We start with an antibody Fv sitting against a thioesterase from Alcaligenaceae.

Here is the target: MSNHDIPSGFRLLNRNSPFSDLTGPYFEQVDENGKHTVLGIRLTHEHLNKIGVAHGGTMMTIADNAFGDAILAHYDHPVAFVTVTLNSEFMSPAKAGDWVEARVKIHRAGKRMIFASCALTVEGKNVFNASGVFSLIEKRQA

And here is the starting design: VH: QVQLVQSGAEVKKPGASVKVSCKASGYTFQLHEIHWVRQAPGQGLEWMGYILALNNRIKYNEKFKGKATMTSDTSASTAYMELSSLRSDDTAVYYCARLAISSPSFAYWGQGTTVTVSS VL: DIVMTQSPSTLSASVGDRVTITCKASQSIYIWLAWYQQKPGKAPKLLISDISKLQSGVPSRFSGSGSGTEFTLTISSLQPDDFATYFCQQSLSSPWTFGQGTKLEIK

Structure prediction before any mutation:
Amino acid sequence: MSNHDIPSGFRLLNRNSPFSDLTGPYFEQVDENGKHTVLGIRLTHEHLNKIGVAHGGTMMTIADNAFGDAILAHYDHPVAFVTVTLNSEFMSPAKAGDWVEARVKIHRAGKRMIFASCALTVEGKNVFNASGVFSLIEKRQA
Amino acid sequence: QVQLVQSGAEVKKPGASVKVSCKASGYTFQLHEIHWVRQAPGQGLEWMGYILALNNRIKYNEKFKGKATMTSDTSASTAYMELSSLRSDDTAVYYCARLAISSPSFAYWGQGTTVTVSS
Amino acid sequence: DIVMTQSPSTLSASVGDRVTITCKASQSIYIWLAWYQQKPGKAPKLLISDISKLQSGVPSRFSGSGSGTEFTLTISSLQPDDFATYFCQQSLSSPWTFGQGTKLEIK
């Protein structure tokens, strides 16, 4: 890996998901136990709207993926969940070449519902916030 | 430093095929698109499409579908473009190029590969 | 397809002249415009991206301007090294397209 393609401490995150492949590639940092802590992505021309800034949907997609990664890391067993609500504040535009980092805080994780927030930053500056509610669903055995 | 080094000139007869290579260095090959651009003698530039090696995402200019086939080999950091059923009007210089990080503009170019098709 | 039309096709000028090259898009391309310089036998060289963003290592005598459908490349004081062919290019919509080129010749 030459130059500054990907910041130190990040590794490719492969979710084996067609939508993740379409909107990515994504990268992650992990803690000492291998648990997900930060989602990263380099914005490209394919993430932009026609005026040349990150599409609002791109930022929402990054946040929604980050919520999923953090929820999976929160539990000590496999879980399945769905998005119930996702609210956002677009604070500053992001552009192609920006390295976006998403950090999730889980405020409450009950038996059925998870309440969380996500901050997206570019060079440490907060450009987008989201809050979300997620519903745990029972994982079916084959 | 980003570098793109292409294979050498080719002279072919009509109906043959040719495979042009583009070896990349100075960056993580599979994370960046490799675009192909052609220039017929004395003519302007014509975008042919791109390949993203990480997930084999390929987009062709519709004009070149069926004529051009783009592939890559990540272990060799090399992109390829094969032209089939060559005709005299396929005579051109073929460039590979990579985008700038911050814009969809071709900041890095290979030196070009001249393909000549003559009977 | 978005058609990019450059004018003039050929421009004769002397060292020290101020020259302008115009590029017109068949529809609005917003910020999705780049300019390239090409010398005979060489690959194109990126000069300007995003209408007016000068690439590293490109002399400050080069500048770009415009909006919507009409864009201009300006060389404020022509130098001997500037005699070349210039292309504009849009990257809003597939297929990406180039202007036909403007050949800048020494008078």

Every structure and outcome you will see is a model's prediction, untested by experiment. Numbering runs sequentially along each chain, without an antibody scheme. Binder residues carry the label VH or VL, and unlabelled residues are the target's.

Look first at the target's H45. VH L99, VH P104 and VL W96 surround it, and VH E33 gives it a hydrogen bond. Next door, E46 takes a hydrogen bond from VH Y50 and a salt bridge from VH R57, though it also lies near the like charge of VH E33. Elsewhere, CDR-H1 meets D5, I6 and F27, CDR-H3 pairs its backbone with G97, and VL covers the loop from L48 to G52. We compare each mutant with the parent, meaning the best design so far.

## Mutant 1

We begin with VH L31->K, VH L99->M and VL I31->Y. The first leucine rests on I6 and F27, the second on H45, and the isoleucine on G52. With these in place, the binder is predicted to underperform the parent by a wide margin.

The model finds no convincing way to seat it. A charged lysine plausibly suits the oily I6 and F27 patch poorly, but we cannot separate the three mutations.

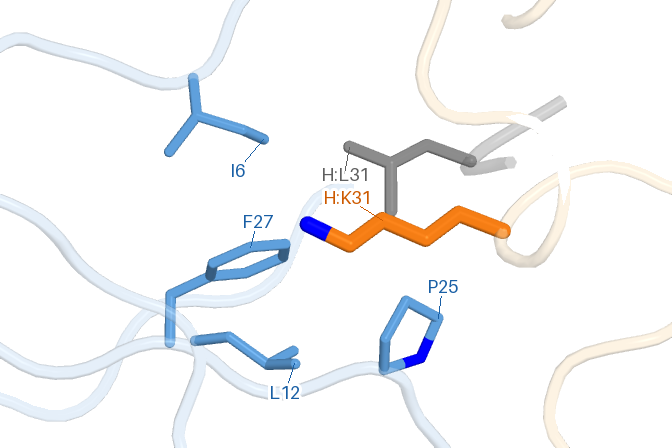
VH L31->K, with the old side chain gray, the new one orange, and target residues I6, L12, P25 and F27 blue. These views use one predicted model apiece and draw its polar contacts as dashes; the text follows the consensus of the predictions, so the two can differ.

## Mutant 2

Next come VH T28->Y and VL Y30->W. The threonine hydrogen-bonds to D5, and the tyrosine lies against K50. With the parent as the baseline, the pair sharply lowers predicted affinity.

The binder's placement is again uncertain. Both side chains grow, so crowding is possible at either site. We keep the starting design.

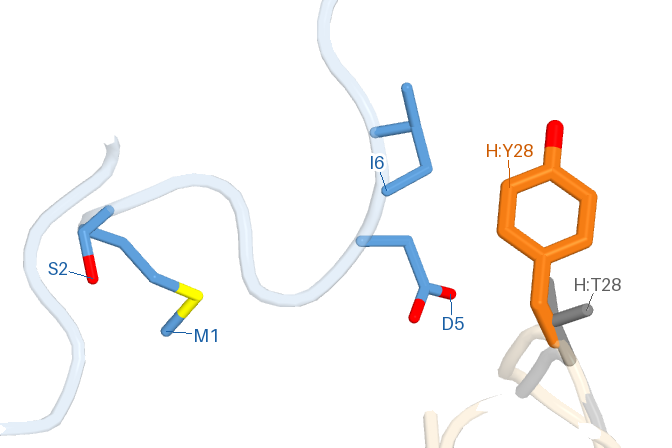
VH T28->Y beside target residues M1, S2, D5 and I6.

## Mutant 3

Now take VH P104->A, which replaces a CDR-H3 proline touching H45. Predicted binding improves, and this mutant becomes the parent.

Alanine still touches H45, while VL W32 gains contact with that histidine and gives up G52. Perhaps removing the proline ring lets H45 settle closer to the tryptophan.

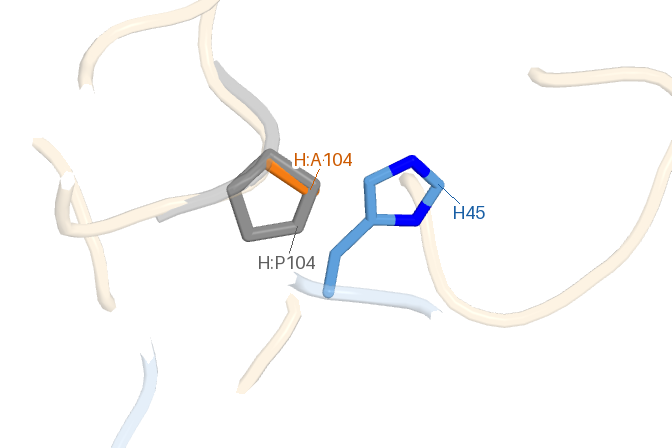
VH P104->A beside the target's H45.

## Mutant 4

Here we have VH T28->I and VH L99->Q. In this parent, the threonine only grazes N3 and D5, while the leucine presses against H45. Taken as a pair, the mutations appear to strongly disfavor binding in the model.

Isoleucine makes a backbone hydrogen bond to D5, and glutamine makes a hydrogen bond to H45, but VH E33 loses its own bond to H45. A new polar contact may be a poor trade if it displaces an existing one and costs nonpolar packing, although the isoleucine could share the blame.

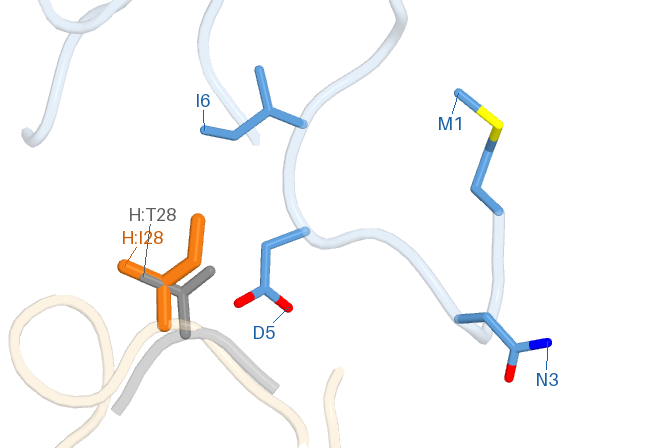
VH T28->I with target residues M1, N3, D5 and I6.

## Mutant 5

VL W32->S replaces a tryptophan that lies against H45 and L48 and hydrogen-bonds to the backbone of K50. On this prediction, the mutation would make binding weaker.

Serine keeps no lasting contact with the target. The indole supplies both a broad surface and a hydrogen-bond donor, and serine is probably too short to stand in for either.

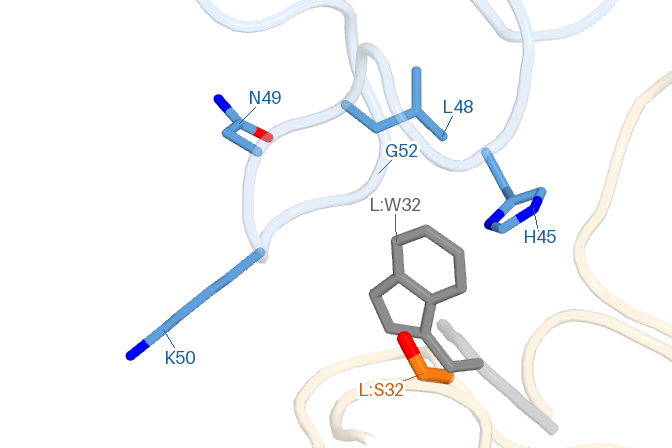
VL W32->S with target residues H45, L48, K50 and G52.

## Mutant 6

VH L99->E changes only the leucine resting on H45. With glutamate in place, the binder is predicted to fall far short of the parent.

No reliable bound arrangement emerges, but this time the loss belongs to a single mutation. A likely reason is the cost of burying a negative charge in a region that already holds VH E33 and the target's E46.

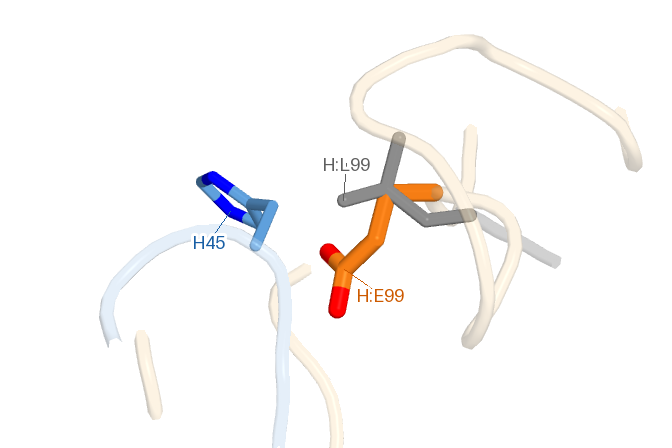
VH L99->E next to the target's H45.

## Mutant 7

This mutant combines VH H32->Y, VH L99->I and VL W96->Y. The histidine hydrogen-bonds to D5, and the other two flank H45. Against the parent, the combination greatly lowers computed affinity.

We have no dependable structure to inspect. Reshaping two sides of the H45 site at once may spoil the fit, but this mutant alone cannot tell us which mutation matters.

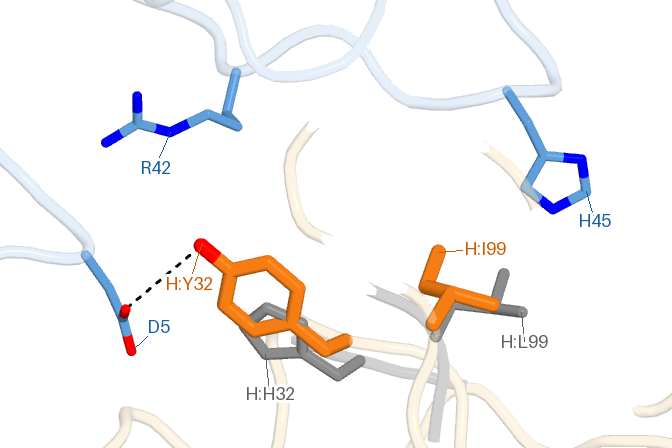
VH H32->Y and VH L99->I with target residues D5, R42 and H45.

## Mutant 8

Now consider VH Y50->F, VH R57->E and VL Y30->M. The two VH residues are the polar partners of E46, and the VL tyrosine leans on K50 and I51. Modelled binding deteriorates severely.

The model cannot place this binder with confidence, so we reason from chemistry. Phenylalanine lacks the hydroxyl that bonds to E46, and glutamate would turn a salt bridge into repulsion. The methionine's share is unknown.

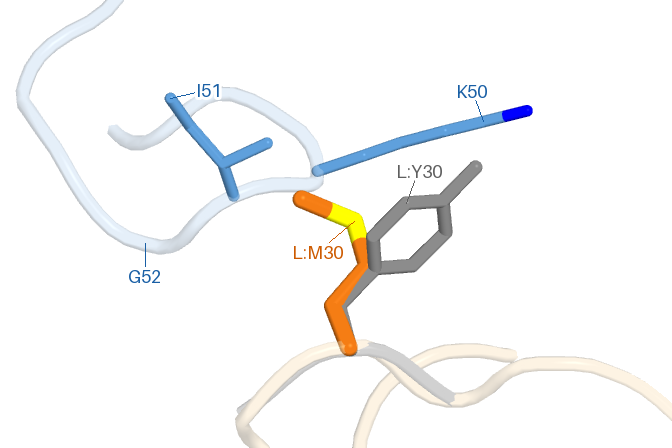
VL Y30->M, laid onto the parent's pose, with target residues K50, I51 and G52.

## Mutant 9

VH S103->D changes a serine that just brushes A96, and VL I31->L changes an isoleucine lying on G52. Taken together, they appear to disfavor binding in the prediction.

Aspartate finds no stable partner, and leucine contacts I51 instead of G52. Either an unpaired charge or the shifted packing could account for the loss.

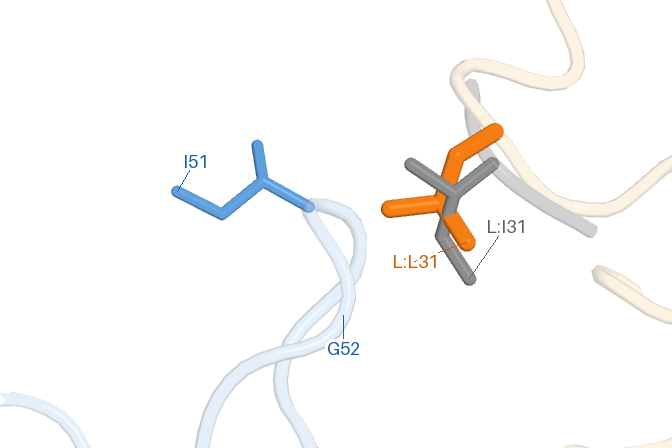
VL I31->L with target residues I51 and G52.

## Mutant 10

Next are VH L31->F, at the I6 and F27 patch, and VH L99->I, against H45. On this prediction, the pair would leave binding about the same, so the parent stays.

Both new residues keep the old contacts. Unless opposing effects cancel, these positions seem to accept some reshaping when the side chains remain hydrophobic.

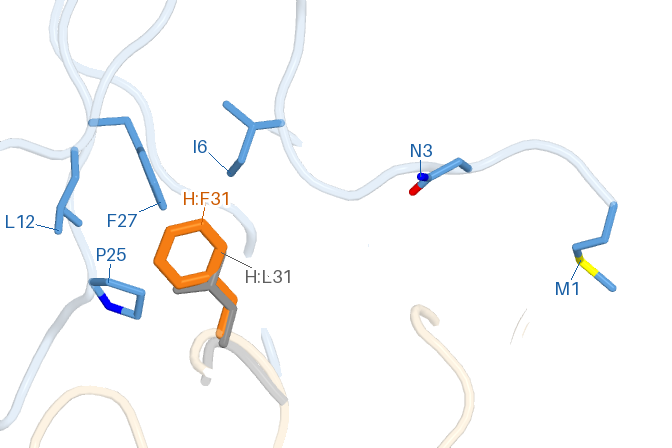
VH L31->F with target residues including I6, L12, P25 and F27.

## Mutant 11

Here each VH CDR changes, through VH H32->Y, VH N55->Y and VH I101->L. The histidine hydrogen-bonds to D5 and the asparagine to the backbone of D21, while the isoleucine sits on G97, bonded backbone to backbone. With all three in place, the binder is predicted to outperform the parent, and we carry them forward.

VH Y32 keeps the bond to D5 and adds packing there. VH Y55 lies across D21 and P25, VH L101 touches R42 and G97, and VH R57 gains a hydrogen bond to the D21 backbone. Broader surface contact may explain the gain, though no single mutation earns the credit. Since VH H32->Y and VH L99->I have now each been tolerated in other company, suspicion for mutant 7 shifts toward VL W96->Y.

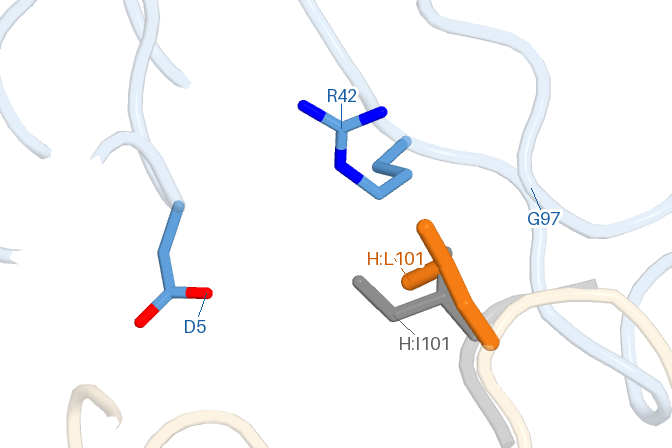
VH I101->L with target residues D5, R42 and G97.

## Mutant 12

VH L52->R replaces a leucine with no consistent target contact, and VL L92->F replaces one that now only skims K50. With the parent as the baseline, the pair raises predicted affinity, so both mutations stay.

Phenylalanine settles against K50, while arginine only brushes D21, G24 and P25. Nearby, VH Y55 gains a hydrogen bond to N14, and VH R57 loses its bond to the D21 backbone. An aromatic ring suits lysine's long hydrocarbon stem, which may be the benefit, but the arginine could also help indirectly.

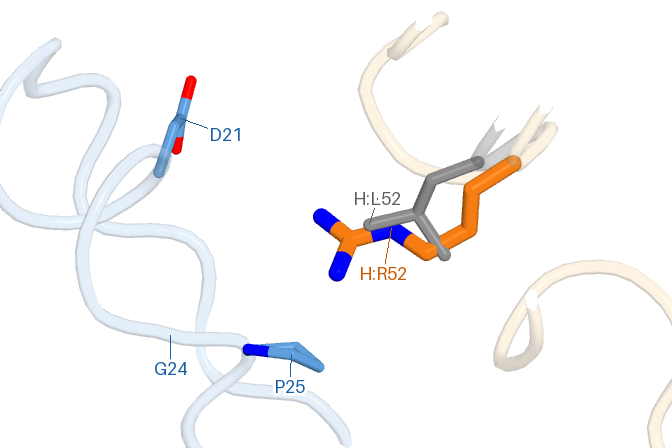
VH L52->R with target residues D21, G24 and P25.

## Mutant 13

Back in CDR-H3, we have VH L101->H and VH S102->M. In this parent, the leucine's backbone hydrogen-bonds to that of G97, and the serine lightly touches A96 and G97. After these mutations, predicted binding deteriorates.

Histidine contacts R42 and G97 and bonds to the G97 backbone, while methionine stays as peripheral as serine. These contacts do not explain the loss.

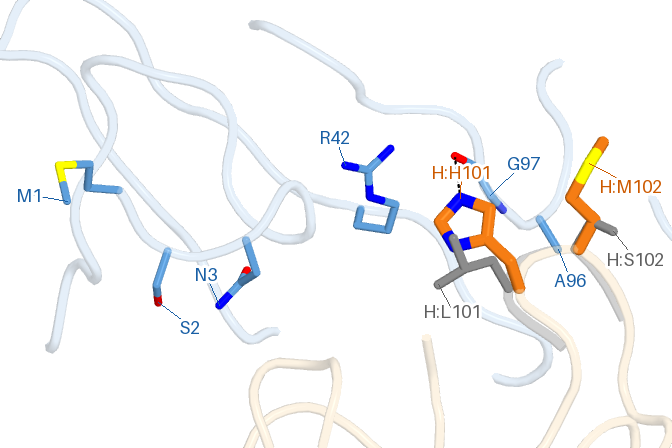
VH L101->H and VH S102->M with target residues including R42, A96 and G97.

## Mutant 14

Now we combine VH Y55->M, VH R57->W and VH S102->L. The tyrosine bonds to N14 and covers D21 and P25, the arginine pairs with E46, and the serine grazes A96 and G97. As a set, the mutations appear to heavily disfavor binding in the model.

No trustworthy complex comes out. Removing the salt bridge and the tyrosine's hydrogen bond is a plausible cause. Mutant 8 also loses VH R57 and fares similarly, although neither isolates it.

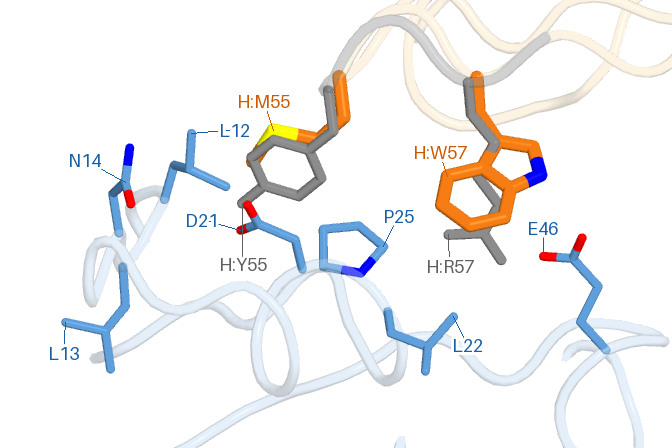
VH Y55->M and VH R57->W with target residues including N14, D21, P25 and E46.

## Mutant 15

VL W32->N revisits the tryptophan that spans H45 and L48 and bonds to the K50 backbone. On this prediction, asparagine would make binding weaker.

It hardly reaches K50, and VH Y32 also loses its hydrogen bond to D5. As with serine, a small polar side chain seems unable to replace the large ring.

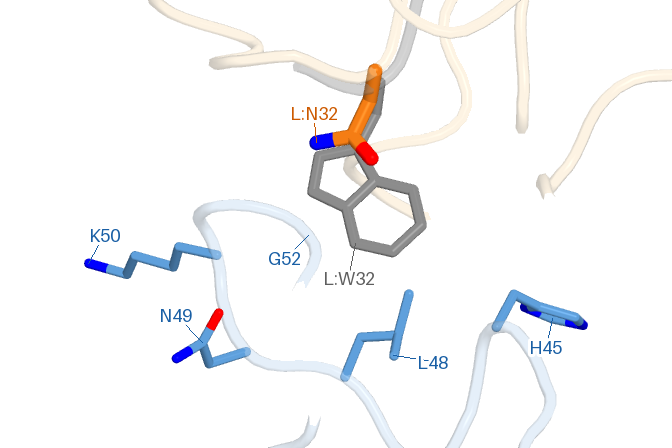
VL W32->N with target residues H45, L48, K50 and G52.

## What this target wants

The best design is mutant 12, carrying VH H32->Y, VH L52->R, VH N55->Y, VH I101->L, VH P104->A and VL L92->F. It is predicted to bind far better than the start, with a confidently modelled interface.

Here is its sequence: VH: QVQLVQSGAEVKKPGASVKVSCKASGYTFQLYEIHWVRQAPGQGLEWMGYIRALYNRIKYNEKFKGKATMTSDTSASTAYMELSSLRSDDTAVYYCARLALSSASFAYWGQGTTVTVSS VL: DIVMTQSPSTLSASVGDRVTITCKASQSIYIWLAWYQQKPGKAPKLLISDISKLQSGVPSRFSGSGSGTEFTLTISSLQPDDFATYFCQQSFSSPWTFGQGTKLEIK

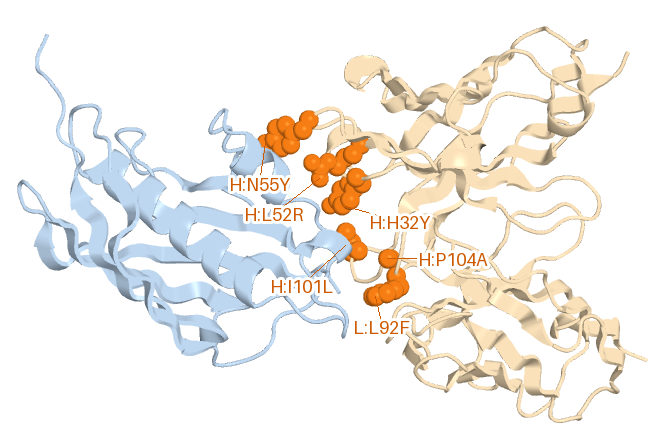
The whole final complex, with the target pale blue, the binder pale orange, and side chains that differ from the start as orange spheres.

The predictions favor a largely nonpolar enclosure for H45: leucine or perhaps isoleucine at VH 99, alanine at VH 104, and tryptophans at VL 32 and probably VL 96, with VH E33 supplying a hydrogen bond. Single mutations support the choices at VH 99, VH 104 and VL 32.

The remaining evidence comes from combinations and is less certain. It favors keeping VH Y50 and VH R57 as polar partners for E46, a hydrophobic VH 31 against I6 and F27, VH T28 beside D5, and an aliphatic VH 101 at G97. Around these, aromatic rings fit well at VH 32 on D5, VH 55 on D21 and P25, and VL 92 on K50.

The predictions argue most directly against a negative charge at VH 99 or a small polar residue at VL 32. More tentatively, they discourage placing a charge against I6 and F27 or taking away the salt bridge to E46.